Reviewing a nanobody against the Alistipes PNKP phosphatase domain

This site asks a binder to handle opposite charges at close quarters. It is mostly helix, edged by strands and loops, and it mixes glutamates and an aspartate with arginines, a glutamine, threonines and a proline. Burying such a surface strips water from polar groups, a cost that new partners have to repay. The target is the phosphatase domain-containing polynucleotide kinase (PNKP) protein from Alistipes, and the binder is a nanobody of 125 residues. Nothing here is measured: every structure and outcome is a computed prediction.

Target sequence: MKREEEKRIMVVDIDGTISEVGLRRRRLLEQFPVDWEAFYRDNFDDLPKRDVCSFVQFNARRMEVFFCTSRRESVRDKTQKWLLRNLGMQPRDYTLIMRENSDERPEHIQKLDQFFRETTEEERRRVLFVVEDDKTVARMWHQKGFTCFVVR

Starting nanobody: DVQLVESGGGLVNPGGSLRLSCAASGRRFRYLAFGWFRQAPGKEREFVVAINWNGKTIDAVSLEGRFTISRDNAKNTVYLQINSLRPEDTAVYYCASTELASLDRENIEAQFDYWGQGTLVTVSS

Here is the predicted structure of the unmutated complex.
């Protein structure tokens, strides 16, 4: 592959970054026991955060897009359908990195570990920026040397 | 893009077995689904078997389980094991791939975006 054909990479979180999860998360946290599996499973109808989605769509014209999410692999199909419906992006338009179904670690640990396991040093060098909503996760991206924009 | 290279085709006797290989590159192998298709001379390409990214398989009902797909994520390779070969199995066999996480049996060929060049299997009379 010629070097001039390599695009920079934008890494994008899903839940809370391009999707609205506030009310659904609140309802979850009021349950006992808290059903985290349902939270990461029942996300197909989450509304898009339109401004962030537009930002992603604009940059996708010139950048490779990696979605890096703590959603479990078991909902990969539903997540692809959500991305198509809300961003107009087909699976061939991006890389989707998800939580292994058995991984119960906190998001900021799991997400970074999975990202490093799924990417090469060359790909990580091409990352221009990360888009996140969670300050703890963003701090971990910064500690790994990435530029991370926090969305509110 | 995904590049697919089939190998392992050749001339075999009826009743024999053959294993075809498909090497994939260009996109992450573990996220890809794969399928095998075949085209006999003068016929339309037909579906043989597919395997999803998570290892779940879909078989063409008419092929009586003689065709087994498998994947080796460590080697970025997909295999087609063909058993009890018959002269009517003579065809060019194609490997195909997609990033779709779920495959529907209906209209399955249209769901595949990337195709290899094919490898010829000839079963002697």
């Amino acid at each position: 592959m010629k070097r001039e054909e390599e695009k920079r990479i934008m890494v994008v979180d899903i839940d809370g970054t391009i999707s609205e999860v506030g009310l659904r998360r609140r309802r979850l946290l009021e349950q006992f026991p808290v059903d985290w599996e349902a939270f990461y499973r029942d996300n197909f109808d989450d509304l898009p955060k339109r401004d962030v989605c537009s930002f992603v769509q604009f940059n996708a014209r010139r950048m490779e897009v990696f979605f890096c999410t703590s959603r479990r692999e078991s909902v990969r199909d539903k997540t692809q359908k959500w991305l198509l419906r809300n961003l107009g992006m087909q699976p061939r338009d991006y890389t989707l990195i998800m939580r292994e179904n058995s991984d119960e670690r906190p998001e900021h640990i799991q997400k970074l570990d999975q990202f490093f396991r799924e990417t090469t040093e060359e790909e990580r060098r091409r990352v221009l920026f990360v888009v996140e909503d969670d300050k703890t996760v963003a701090r971990m991206w910064h500690q790994k040397g990435f530029t991370c924009f926090v969305v509110r | 893009d995904v590049q697919l290279v089939e190998s392992g085709g050749g001339l075999v006797n009826p009743g024999g077995s053959l294993r075809l290989s498909c090497a994939a590159s260009g996109r992450r192998f573990r996220y890809l689904a794969f399928g095998w298709f075949r085209q006999a001379p003068g016929k339309e390409r037909e579906f043989v078997v597919a395997i999803n990214w998570n290892g779940k398989t879909i078989d063409a009902v008419s092929l009586e389980g003689r065709f087994t797909i498998s994947r080796d994520n460590a080697k970025n390779t997909v295999y087609l094991q063909i058993n009890s070969l018959r002269p009517e199995d003579t065809a060019v066999y194609y490997c195909a791939s997609t990033e779709l996480a779920s495959l529907d049996r209906e209209n399955i060929e249209a769901q595949f975006d990337y195709w290899g060049q094919g490898t010829l299997v000839t079963v002697s009379s």

Numbering runs sequentially along each chain and follows no antibody scheme. At the start, the binder's CDR1 faces the target's Glu73, Arg76, Thr95, Glu118 and Glu123, its CDR2 rests on Glu73 and Arg76, and its CDR3 meets Arg76, Asp77, Gln80, Pro91 and Arg92. Each design is made from, and compared with, the best so far, called the parent.

Against the starting nanobody, the A33S/N52L/W53H variant wins on predicted affinity. Binder positions 33 in CDR1 and 52 in CDR2 have no steady target contact before or after. In CDR2, Trp53 lies against the target's Glu73 and Arg76, whereas the smaller His53 only grazes them. Less aromatic bulk may suit that charged pair, but the contacts do not explain the gain, and no single edit can take the credit. All three are carried forward.

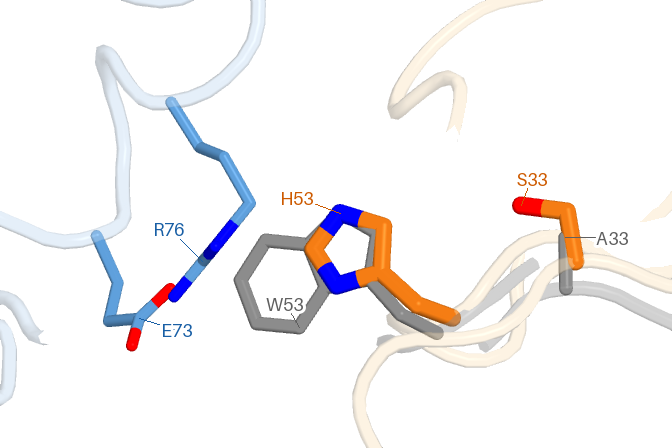
W53H and A33S with target Glu73 and Arg76; in the close-ups, old side chains are gray, new ones orange and target residues blue. Throughout, dashed lines are the polar contacts of just the one model drawn; the text goes by what most predictions agree on, which may be fewer bonds.

With S102V, this binder is predicted to grip the target less well. Ser102 in CDR3 touches and hydrogen-bonds to the target's Asp77. Valine keeps the touch but cannot make the bond, and the binder's Glu99 also loses contact with target Arg92. A nonpolar group is probably a poor neighbor for the carboxylate. The parent stays.

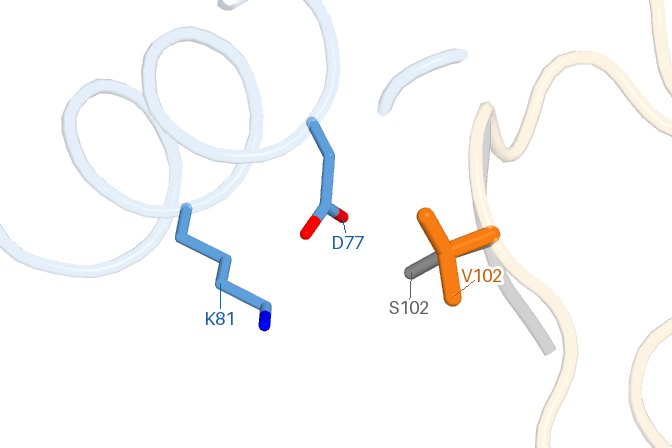
S102V with target Asp77 and Lys81.

In this binder, Y31H/L100F/A101S reduces predicted binding. His31 in CDR1 keeps the tyrosine's contacts with the target's Arg76 and Glu118 and adds a hydrogen bond to Arg76. In CDR3, Phe100 sits on target Pro91 as leucine does, and Ser101 adds a hydrogen bond to target Gln80. The binder's Arg27 gains a salt bridge to target Glu123, while its Ser102 stops packing against Asp77. The added polar contacts may not repay the water they displace, but the cause is unclear. The edits are dropped.

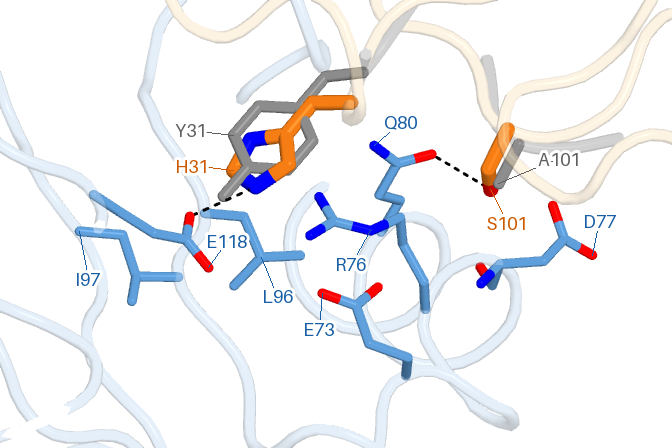
Y31H and A101S with target residues including Arg76, Asp77, Gln80 and Glu118.

Basically, R27L pushes predicted binding upward. In the parent, Arg27 of CDR1 only brushes the target's Arg92 and Tyr94, while Leu27 settles against target Thr120. The likely benefit is that a long, underused charged side chain gives way to a compact nonpolar one suited to threonine's methyl group. This design becomes the parent.

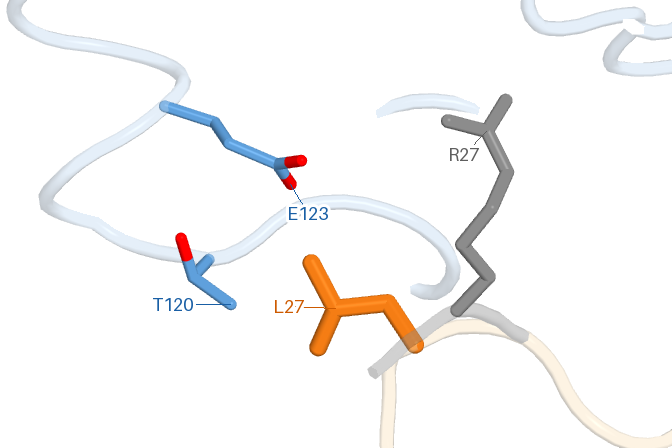
R27L with target Thr120 and Glu123, the old binder laid onto the new pose.

Against the target, S102D makes for an essentially unchanged binder in the prediction. Asp102 still touches the target's Asp77, but replaces serine's hydrogen bond with a close like charge. The contacts do not explain why this costs so little. Taken with valine, it suggests that polarity matters more here than that particular bond. Ser102 is retained.

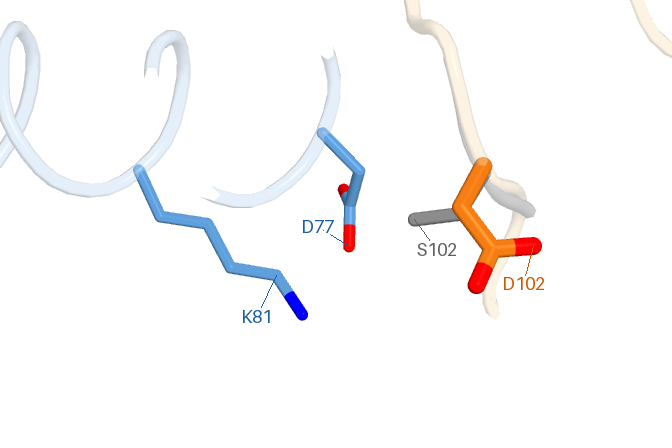
S102D with target Asp77 and Lys81.

Against the parent, the E99F variant comes out ahead on predicted affinity. At this CDR3 position, both glutamate and phenylalanine hydrogen-bond through the backbone to the target's Gln80 and lie against Pro91. With the partners unchanged, the gain plausibly comes from an aromatic ring suiting proline's nonpolar ring better than a carboxylate does. Phe99 is carried forward.

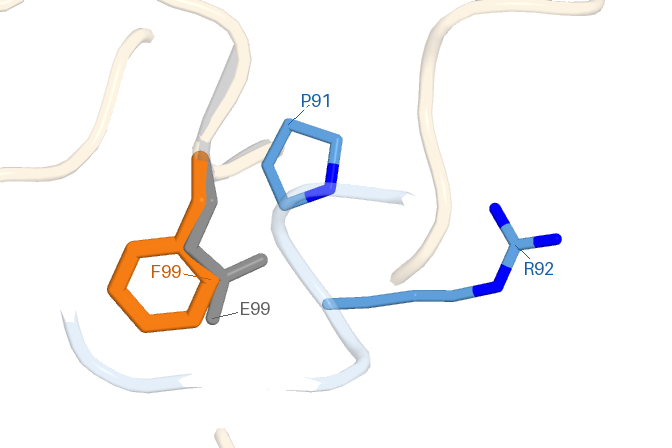
E99F with target Pro91 and Arg92.

With L27K/R28P/Y114F, the modelled grip on the target is far weaker. Lys27 loses leucine's contact with the target's Thr120. In CDR1, Arg28 lies along target Thr95, hydrogen-bonds to the backbone of Glu118 and forms a salt bridge with Glu123, and proline does none of this. In CDR3, Phe114 gives up only a faint touch on target Arg92. The binder's Arg30 also ends up near the like charge of target Arg76, and its Ser102 no longer packs against Asp77. Losing Arg28 is the likeliest cause, though it is not isolated here. The parent stays.

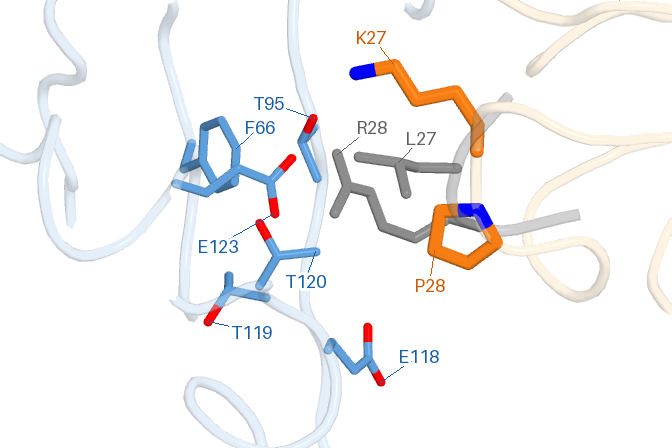
R28P and L27K with target residues including Thr95, Glu118, Thr120 and Glu123.

In this binder, A101H sharply reduces predicted binding. Ala101 fits against the target's Arg76 and Asp77 while its backbone hydrogen-bonds to Gln80. The histidine variant cannot be placed reliably on the target, which suggests too little room for a ring against this helix. Alanine is kept.

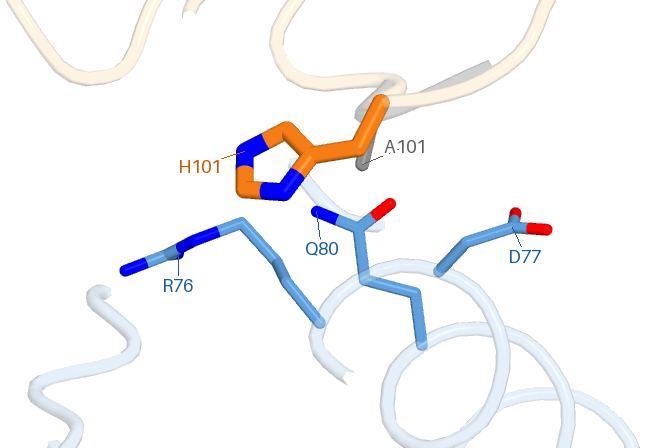
A101H with target Arg76, Asp77 and Gln80, the variant laid onto the parent's pose.

Basically, R28G pushes predicted binding steeply downward. Glycine removes the side chain that reaches the target's Thr95, Glu118 and Glu123, and no dependable pose remains. Added loop flexibility may contribute, but both glycine and proline lack arginine's length and charge, pointing to Arg28 as an anchor. It stays.

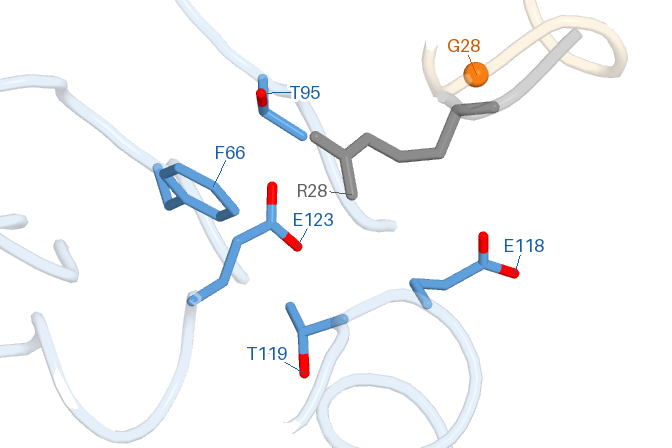
R28G with target residues including Thr95, Glu118 and Glu123, the variant laid onto the parent's pose.

Against the target, L27Y/R28P/F99Y makes for a far worse predicted binder. It replaces the leucine on target Thr120, removes Arg28 again and adds a hydroxyl to the ring on target Pro91. The pose is too uncertain to read new contacts. The missing arginine could account for the loss, so little is learned about either tyrosine. None of the edits is kept.

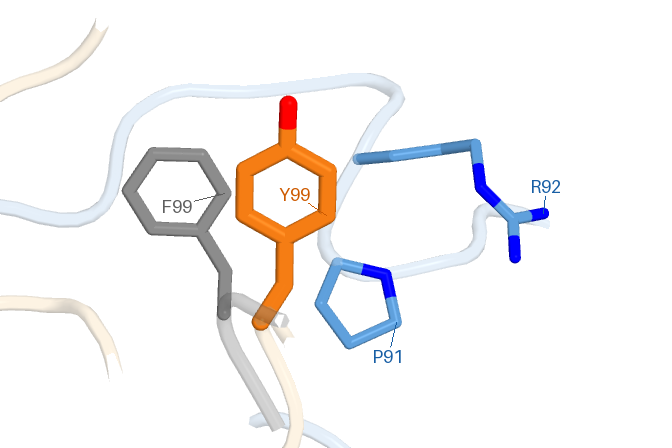
F99Y with target Pro91 and Arg92.

Against the parent, the D113Y variant loses heavily on predicted affinity. Asp113 in CDR3 rests against the target's Arg92 and forms a salt bridge with it. Tyrosine is bulkier and neutral, and the complex no longer takes a convincing pose. The charge pair probably helps hold this edge of the interface, and Asp113 remains.

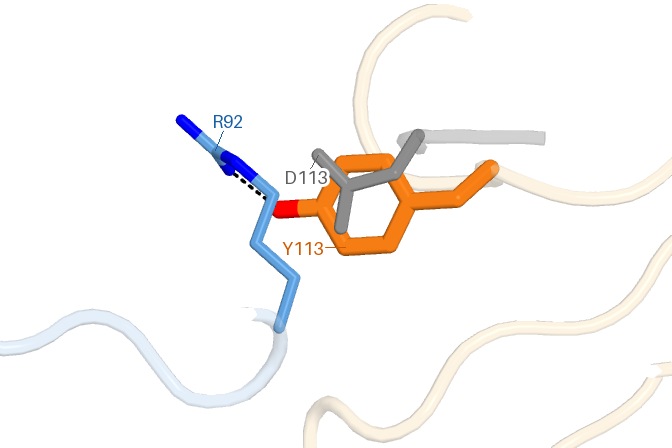
D113Y with target Arg92.

With Y31F/A101V/D113P, this binder is expected to grip the target far worse. Phe31 lacks the hydroxyl for a hydrogen bond to target Glu118, Val101 brings a branched side chain to the tight spot by Arg76 and Asp77, and Pro113 cannot pair with Arg92. With no trustworthy pose, the damage cannot be divided among them. The parent stays.

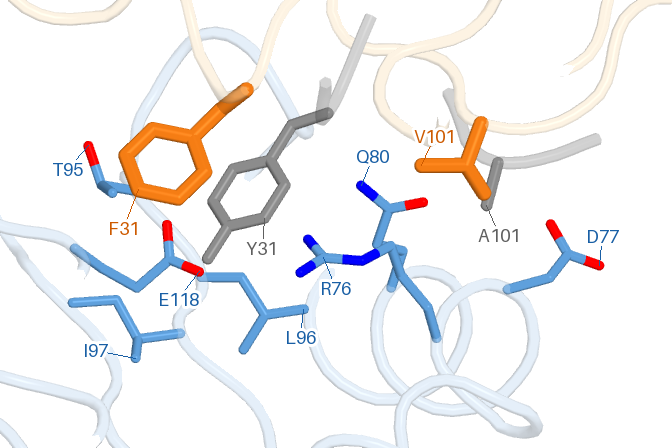
Y31F and A101V with target residues including Arg76, Asp77, Gln80 and Glu118.

In this binder, L27H/R30N/L100Y lowers predicted binding. His27 only skims the target's Glu118, Thr120 and Glu123, where leucine sits firmly on Thr120. Asn30 in CDR1 loses arginine's salt bridge to Glu118, and the binder's Tyr31 stops packing against that glutamate. Tyr100 keeps the contact with target Pro91. A looser CDR1 is a reasonable reading, though the edits are not separated. They are dropped.

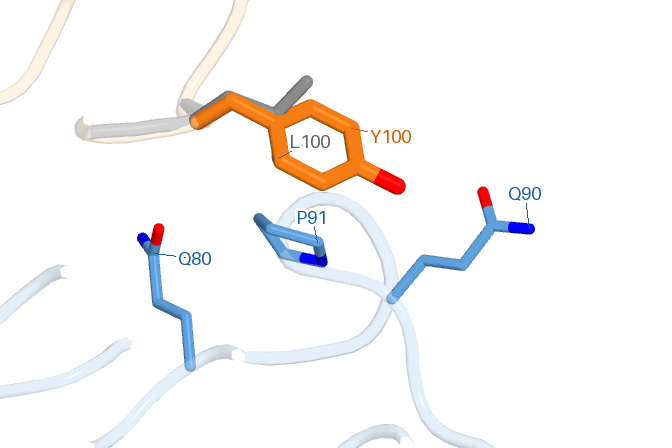
L100Y with target Gln80 and Pro91.

Basically, Y31P drives predicted binding far down. Tyr31 packs against the target's Arg76 and Glu118 and hydrogen-bonds to the latter, whereas proline scarcely reaches Arg76. The site seems to need a side chain that spans the two, and proline may also distort CDR1. Tyr31 is retained.

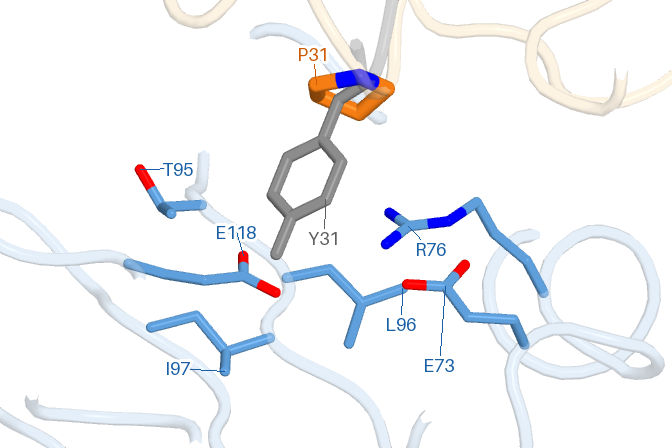
Y31P with target residues including Arg76 and Glu118.

Against the target, A101Y makes for a much poorer predicted binder. As with histidine, a ring replaces the methyl group beside the target's Arg76 and Asp77, and no reliable pose emerges. Crowding is the likely cause, and it would also threaten the backbone bond to Gln80. The parent stays.

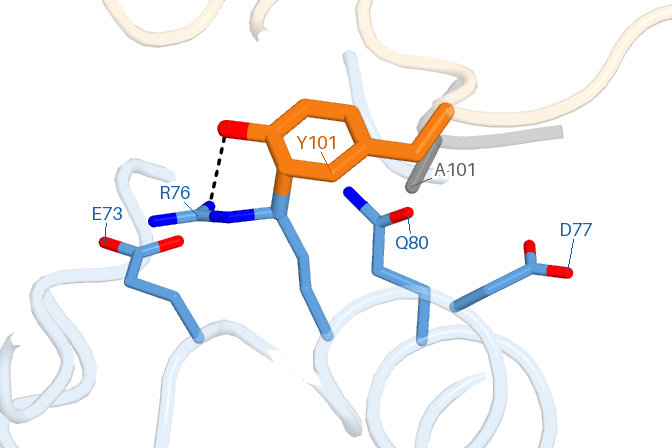
A101Y with target Glu73, Arg76, Asp77 and Gln80, shown close up.

The best design overall carries R27L/A33S/N52L/W53H/E99F. It is predicted to bind far better than the starting nanobody, and its interface is modelled with confidence.

Final nanobody: DVQLVESGGGLVNPGGSLRLSCAASGLRFRYLSFGWFRQAPGKEREFVVAILHNGKTIDAVSLEGRFTISRDNAKNTVYLQINSLRPEDTAVYYCASTFLASLDRENIEAQFDYWGQGTLVTVSS

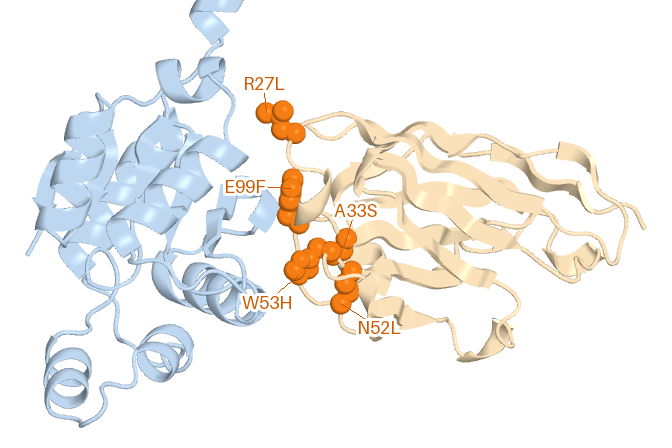
The whole final complex, with the target pale blue, the binder pale orange and side chains that differ from the start as orange spheres.

The predictions favor a binder that keeps its charged and polar anchors: Arg28 toward the target's Glu123 and Glu118 backbone, Asp113 against Arg92, and Tyr31 across Arg76 and Glu118. Arg30 on Glu118 also looks useful, on weaker evidence. They favor nonpolar side chains where the target offers nonpolar surface, with Leu27 on Thr120 and Phe99 joining Leu100 on Pro91. Binder position 101 does best with a side chain as small as alanine, and 102 with a polar one. His53 is compatible with target Arg76, though its own contribution is unknown. The changes to avoid are rings at 101, valine at 102, proline at 31, and the loss of the charged side chain at 28 or 113.